The starting design is a 91-residue minibinder against the chemotaxis phosphatase CheX-like domain-containing protein from Thermohalobacteraceae.

Target sequence, possibly one domain of the protein: MKEELVKPFVKSGKEIISQVANIEVTQKDFYFKKEVVLKDNIGIIIGMTGTLKGQVVISLTEDIAKKIASNMMGGMPVAVLDEMAKSAICELGNMILGNAAVGLYDFGASVDITPPSVLQGNHMVYTSSSPEIMCVPFEIEENQIELNLLLEK

Starting binder: GEEEKKKIANKFMLRSAKLLYEVMEDAGDNPNLIEGAKANVRATKRFHKKTYGRFLSPELLALIDELIDNPELTKEEVMEILLQVKAILEQ

In silico complex, binder last:
């Protein structure tokens, strides 16, 4: 995988999570792993087609998802991740990946993205036929949001 | 170049307009959910203006500014503006 292709995702993730969560986020160094673990977490799954093919899985805790959804809805309390709150975090994914897609053009990558899906559950493991997953972690409070790039070769 | 980036941004904004329309529909007649949905629309359109402002036609920018700056818009008025945004982006 060409590591320079991570840059549009890093920039987009930091900008949009900061704006939407209204909290300073710290990007951490990316690393490679073999699977995404959604242990009591929420996954936002977005497909990519074009010169880059694969998926992006945005991993976040339920508590952080509720906080982001609440902030997107003007501070409206979110006690459970209902359909409206899930729609809000789908829009988060759409914002992150759409903005990244614009930046990817500068790296010779022309991509289209699918509508986001939300996955919620306990002890889920998400894997890819790809030998490696590039993980971009962002720290927010005492939690992390992860962008997981599951790109096909 | 910049024209190709504009096309990509327009695809993203078009998808967003469709998603936000559904968010407004899903609020039904519940005043609290309507206000939450409107806030989601405002947050999203502030991002679009900040990030994609150089790609926005004056007509599109005026619609986006109305969504951001007019808290008195009704549910129906927000949904109608979203349809107008969608129509411009589909041209």
């Amino acid at each position: 995988m060409k590591e320079e292709l991570v840059k549009p995702f890093v920039k987009s993730g930091k900008e949009i999570i900061s704006q939407v969560a209204n909290i300073e986020v710290t990007q951490k160094d990316f690393y490679f792993k073999k699977e995404v673990v959604l242990k009591d977490n929420i996954g936002i799954i977005i497909g990519m087609t074009g010169t880059l093919k694969g998926q992006v899985v945005i991993s976040l805790t339920e508590d952080i998802a509720k906080k982001i959804a609440s902030n997107m809805m003007g501070g409206m309390p979110v006690a459970v991740l209902d359909e409206m709150a899930k729609s809000a975090i789908c829009e988060l994914g759409n914002m992150i990946l759409g903005n990244a897609a614009v930046g990817l053009y500068d790296f010779g990558a022309s991509v289209d993205i699918t509508p986001p899906s939300v996955l919620q559950g306990n002890h889920m493991v998400y894997t890819s036929s790809s030998p490696e997953i590039m993980c971009v972690p962002f720290e927010i409070e005492e939690n992390q949001i992860e962008l997981n790039l599951l790109l096909e070769k | 170049g910049e024209e190709e980036k504009k096309k990509i941004a327009n695809k993203f904004m078009l998808r967003s307009a469709k998603l936000l329309y559904e968010v407004m529909e899903d609020a039904g007649d519940n005043p609290n959910l309507i206000e939450g949905a409107k806030a989601n629309v405002r947050a999203t359109k502030r991002f679009h203006k900040k990030t994609y402002g150089r790609f926005l036609s004056p007509e599109l920018l005026a619609l986006i500014d109305e969504l951001i700056d007019n808290p008195e818009l009704t549910k129906e008025e927000v949904m109608e503006i979203l349809l107008q945004v969608k129509a411009i982006l589909e041209q």

The binder sits against the target with little steady contact: S16, on its helix 1, hydrogen bonds to E91, on a target helix. Every structure and outcome here is computed, and no binding has been measured. All mutations are in the binder, and each mutant is built on and compared with the running best, initially the starting design.

## Mutant 1: L19Y + F47W

L19Y + F47W is a poorer predicted binder. Neither L19 on helix 1 nor F47 on helix 2 has a steady target contact beforehand, and with the larger aromatics the binder cannot be placed reliably. Neither mutation can be blamed alone, and the starting design stays.

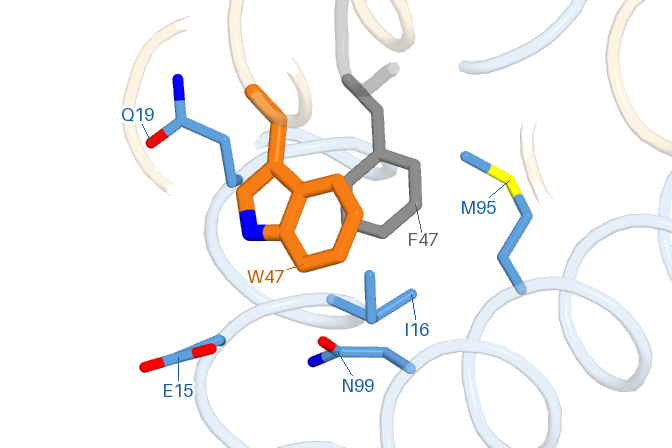
F47W near target I16, Q19 and M95, with the old side chain gray, the new one orange and target residues blue. Dashes in these pictures mark polar contacts in a single prediction; the discussion ignores those that don't recur across predictions.

## Mutant 2: L19R

With L19R, the modelled interface improves. Where leucine has no steady partner, arginine forms a salt bridge with target E91. The pose shifts: binder K11 now pairs with target D112, and binder F12 settles against target A101 and I113. The new charge pair plausibly fixes helix 1 in a more useful position. This becomes the running best.

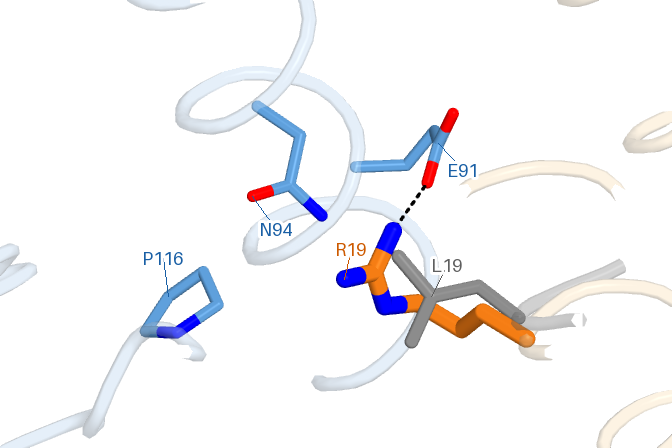
L19R beside target E91, N94 and P116.

## Mutant 3: E4F

E4F makes a poorer predicted binder. On helix 1, the glutamate rests against target Y105, whereas phenylalanine finds no lasting contact. The binder moves, separating its I8 from target Y105, its R15 from target D112 and its T44 from target E91. A nearby tyrosine evidently does not guarantee aromatic stacking, and E4 stays.

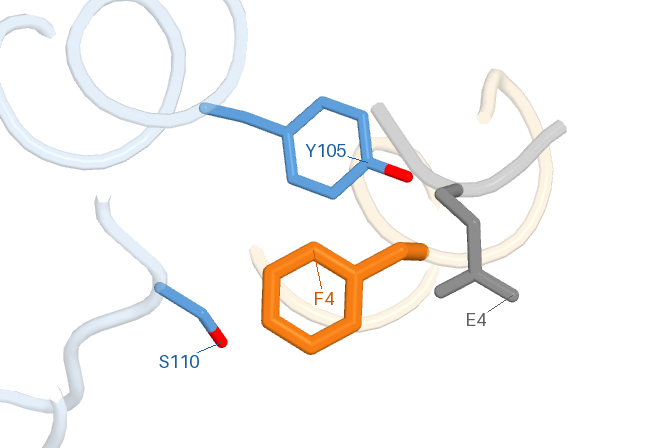
E4F with target Y105 and S110.

## Mutant 4: N40F

The modelled interface improves with N40F. This helix 2 position keeps its backbone-to-backbone hydrogen bond with target M72, and the ring adds packing against target M72, S87, A88 and E91. Binder R19 also comes to lie against E91. The larger nonpolar side chain probably covers a surface that asparagine leaves open. N40F is carried forward.

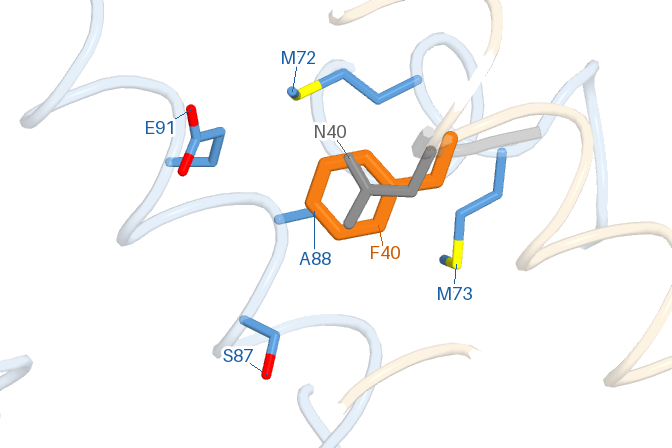
N40F among target M72, M73, S87, A88 and E91.

## Mutant 5: L33R

L33R is a poorer predicted binder. The arginine, on helix 2, retains leucine's packing against target M76 and M84 and adds a salt bridge to target D82. Packing grows elsewhere too, including binder F40 against target M73. These gains do not explain the result, and the mutation is dropped.

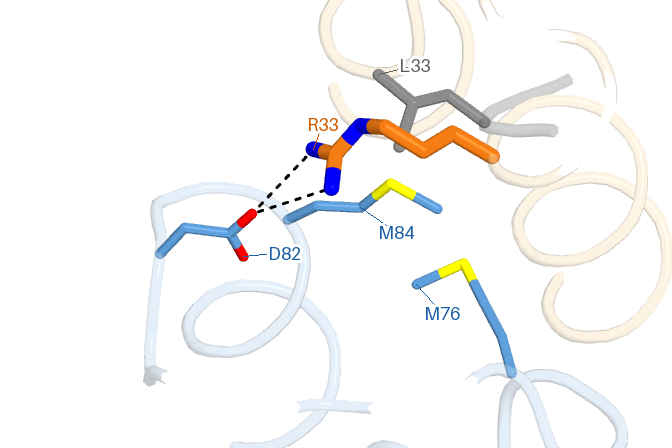
L33R near target M76, D82 and M84.

## Mutant 6: A9R

With A9R, the modelled interface deteriorates. The helix 1 alanine only grazes target V102, and arginine holds no steady contact, while binder T44 loses its packing against target E91. A long, charged side chain without a partner may disturb how the helices sit. A9 stays.

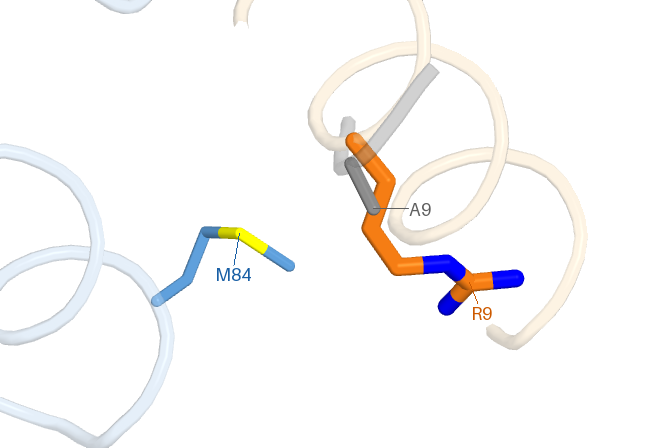
A9R with target M84, the old binder overlaid on the new pose.

## Mutant 7: K5R

K5R is a much poorer predicted binder. At this helix 1 position, both lysine and arginine lie against target V102 and Y105 and form a salt bridge with target D106. Binder K11 even gains packing against target D112. The contacts offer no explanation for so large a setback from a conservative swap. K5 is retained.

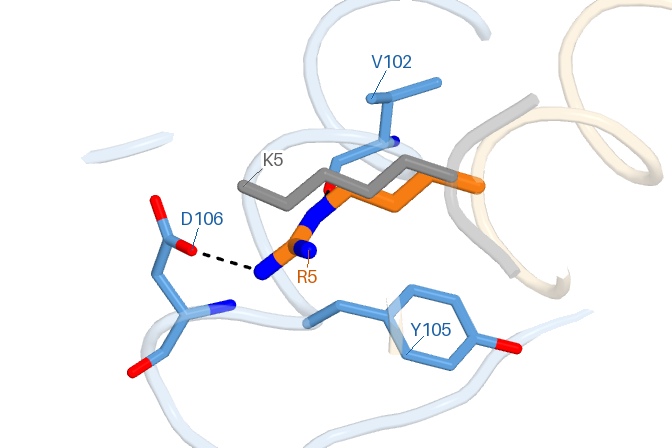
K5R beside target V102, Y105 and D106.

## Mutant 8: E4I + G36Q

E4I + G36Q leaves the modelled interface about as good as before. Isoleucine keeps position 4 against target Y105. On helix 2, glycine only brushes target M73 and M76, while glutamine packs against target M76 and M84. Binder A37 also reaches M84, but packing is lost between binder I8 and target Y105, and between binder R19 and target E91. Gains and losses may cancel, and neither mutation is kept.

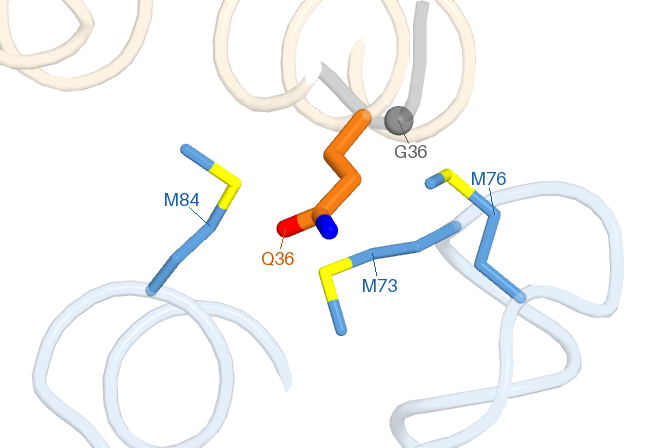
G36Q near target M73, M76 and M84.

## Mutant 9: R15Y

The modelled interface deteriorates sharply with R15Y. The helix 1 arginine forms a salt bridge with target D112 and a hydrogen bond to the backbone of target I113. Tyrosine keeps the hydrogen bond and reaches target P115, but gives up the charge pair. Despite some new contacts elsewhere, binder I8 also comes away from target V102 and Y105. The lost salt bridge is a likely cause, and R15 stays.

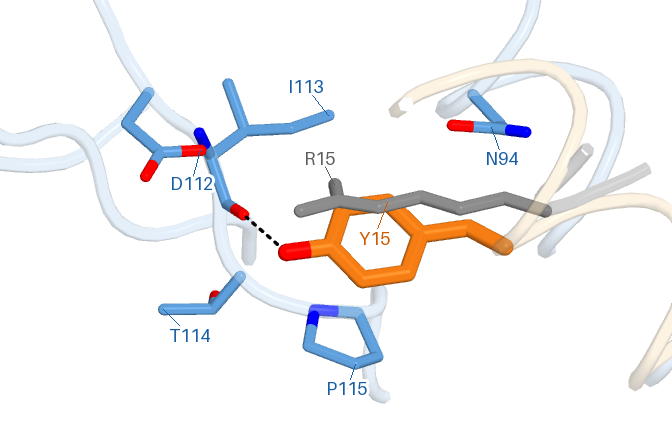
R15Y with target D112, I113 and P115.

## Mutant 10: F12L

F12L gives a much poorer predicted binder. The ring on helix 1 lies across target G98, A101 and I113, and with leucine no reliable pose emerges. This suggests that hydrophobic character alone is not enough here, though there are no dependable new contacts to interpret. The running best is unchanged.

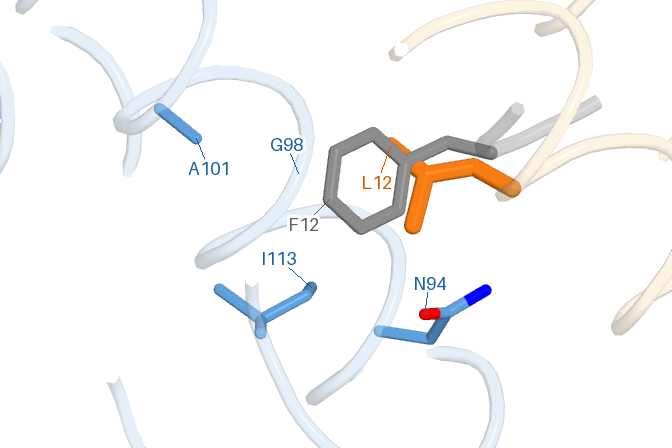
F12L near target N94, G98, A101 and I113.

## Mutant 11: G36A + F47Q

G36A + F47Q is a much better predicted binder. Alanine turns glycine's glancing contact with target M73 and M76 into packing, and generally favors a helix more than glycine does. Glutamine keeps phenylalanine's contacts with target I16 and M95 while adding a hydrogen bond to target Q19. Elsewhere, binder K11, F12 and Y52 gain packing against target D112, L97 and G98, respectively. Either mutation or both could be responsible, and the pair enters the running best.

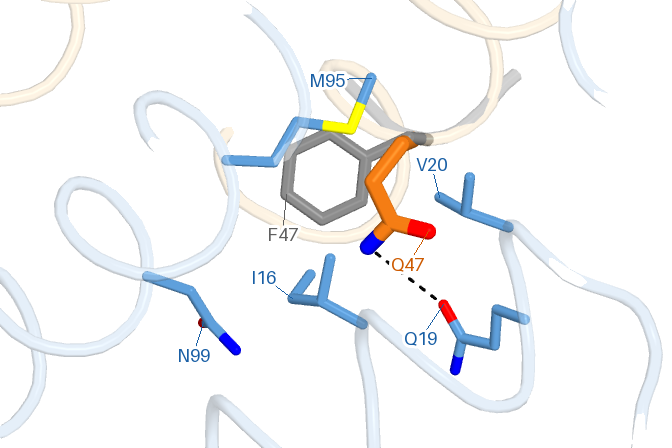
F47Q among target I16, Q19, V20, M95 and N99.

## Mutant 12: G1A + K50R

With G1A + K50R, predicted binding is essentially unchanged. At the binder's N-terminus, glycine's backbone hydrogen bond to target Y105 gives way to a faint touch from alanine. Position 50, on helix 2, only skims target Q19 with either side chain, though binder Q47 gains packing there. Both positions appear peripheral, and neither mutation is kept.

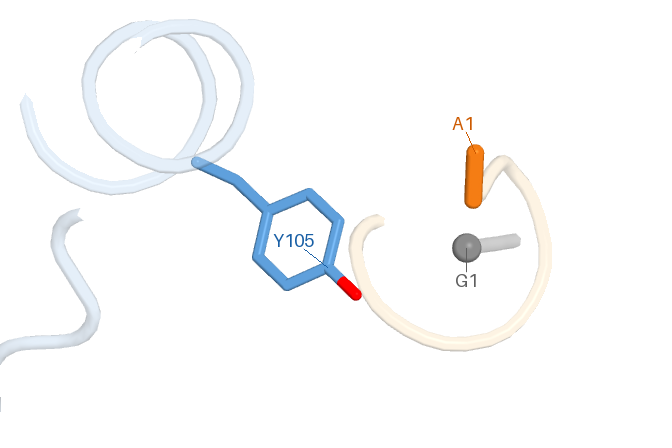
G1A beside target Y105.

## Mutant 13: F12Q

F12Q is a comparable predicted binder. Glutamine stays against target G98 and I113 but lacks the ring's contacts with target L97 and A101. An aromatic therefore seems dispensable in this design. F12L was tried before G36A + F47Q, so the contrast could reflect either the side chain or a more forgiving interface. F12 remains in the running best.

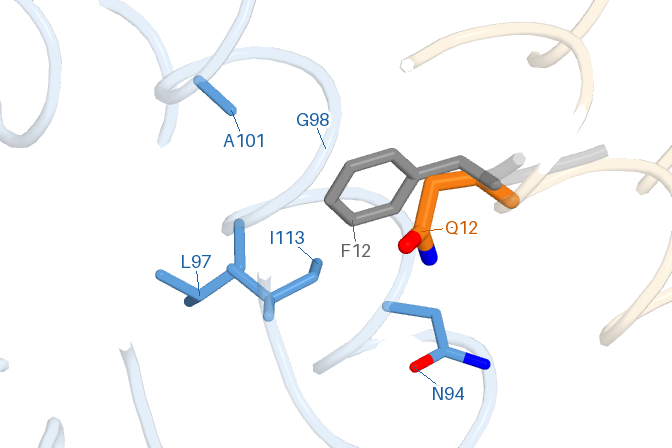
F12Q with target L97, G98, A101 and I113.

## Mutant 14: L33K + T44V

With L33K + T44V, the modelled interface improves. Lysine trades leucine's packing against target M76 and M84 for a light touch on M84. Valine, also on helix 2, keeps threonine's contact with target E91 but loses target M95. Binder Q47 gains packing against target Q19, while binder R15 loses its hydrogen bond to the target I113 backbone. These changes, mostly losses, do not account for the improvement, and neither mutation is tested alone. Both are carried forward.

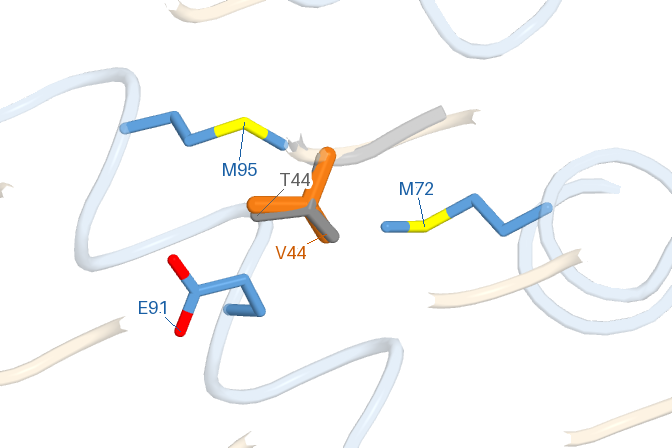
T44V near target M72, E91 and M95.

## Mutant 15: R15M + R54W

R15M + R54W is a much poorer predicted binder. Methionine replaces the salt bridge to target D112 with packing against target I113 and P115. On helix 2, tryptophan lies against target V102, which R54 scarcely reaches. Meanwhile binder K5 and I8 both lose V102, and I8 also loses target A101. The missing charge echoes R15Y, although crowding by tryptophan may contribute. The pair is discarded.

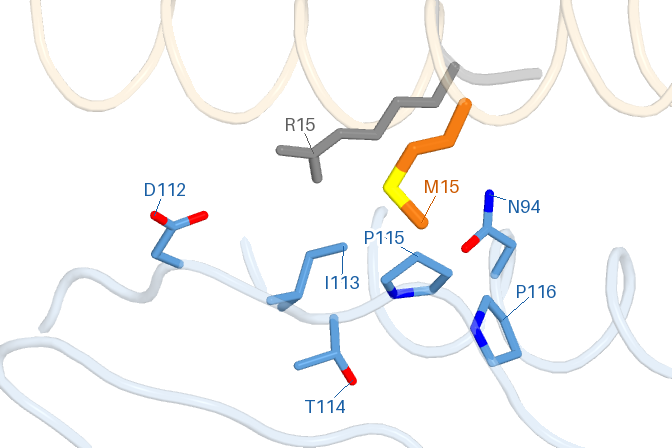
R15M beside target D112, I113, P115 and P116.

## Mutant 16: I8K + F40L

The modelled interface holds roughly level with I8K + F40L. On helix 1, isoleucine covers target A101, V102 and Y105, whereas lysine meets target S110 and hydrogen bonds to the backbone of target V111. Leucine at 40 keeps the backbone hydrogen bond to target M72 and packing with target M72 and A88, but loses target S87 and E91. Binder R15 regains its bond to the target I113 backbone. New polar contacts may offset the lost packing, and the running best stands.

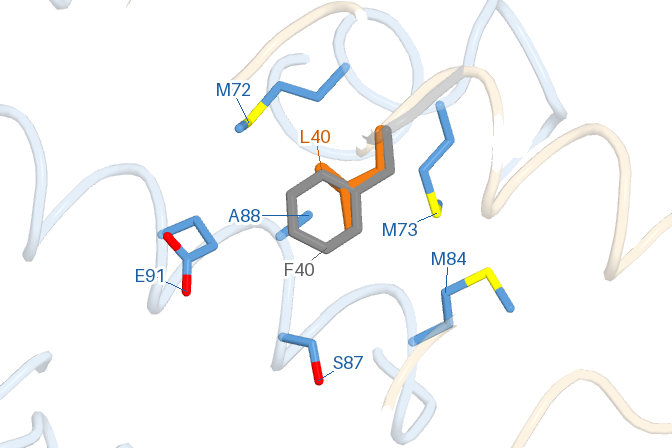
F40L among target M72, S87, A88 and E91.

## Mutant 17: A39D

A39D makes little difference to predicted binding. Aspartate keeps this helix 2 position against target M73 and extends to G74 in the adjoining target loop, while binder F55 gains contact with target V102. The charge finds no salt bridge, which may be why it brings no clear benefit. A39 stays.

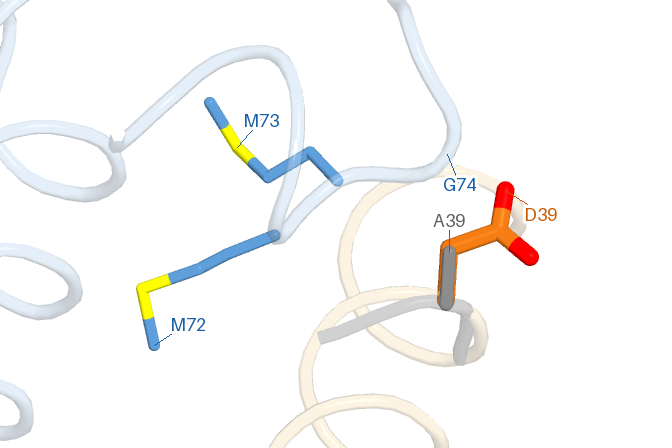
A39D with target M72, M73 and G74.

## Final design

The best design overall is mutant 14, which carries L19R + L33K + G36A + N40F + T44V + F47Q. It is a much better predicted binder than the start, with a confidently modelled interface.

Final binder: GEEEKKKIANKFMLRSAKRLYEVMEDAGDNPNKIEAAKAFVRAVKRQHKKTYGRFLSPELLALIDELIDNPELTKEEVMEILLQVKAILEQ

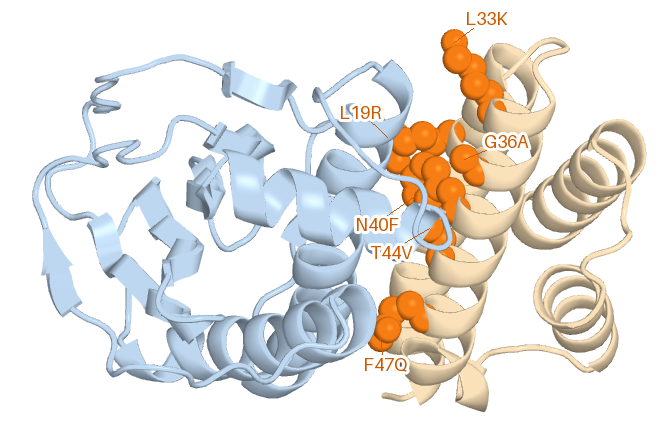
The whole final complex, with the target pale blue, the binder pale orange and side chains that differ from the start as orange spheres.

## What this target wants

Along binder helix 1, the predictions favor positive side chains facing the target's acids: K5 with target D106, K11 and R15 with target D112, and R19 with target E91, which also hydrogen bonds to binder S16. Between them, binder I8 and F12 cover the target surface from L97 to Y105, with F12 also reaching target I113. These packing positions have some latitude, since F12Q is tolerated, as is I8K alongside F40L.

Along binder helix 2, the predictions favor nonpolar packing around the target's methionines. F40 supplies a large side chain against target M72, S87, A88 and E91, and small A36, A37 and A39 lie against the patch of target M73, M76 and M84. Binder Q47 combines packing against target I16, V20 and M95 with a hydrogen bond to target Q19, while binder H48, T51 and Y52 continue along target M95 to V102. L19R and N40F each help individually, whereas G36A + F47Q and L33K + T44V are supported only as pairs.

The predictions argue against trading the charge of binder R15 for packing, and against E4F, A9R, F12L and L19Y + F47W in the designs where they are tried. They also disfavor K5R and L33R, so neither a conservative swap nor an extra salt bridge can be assumed to give a better predicted binder.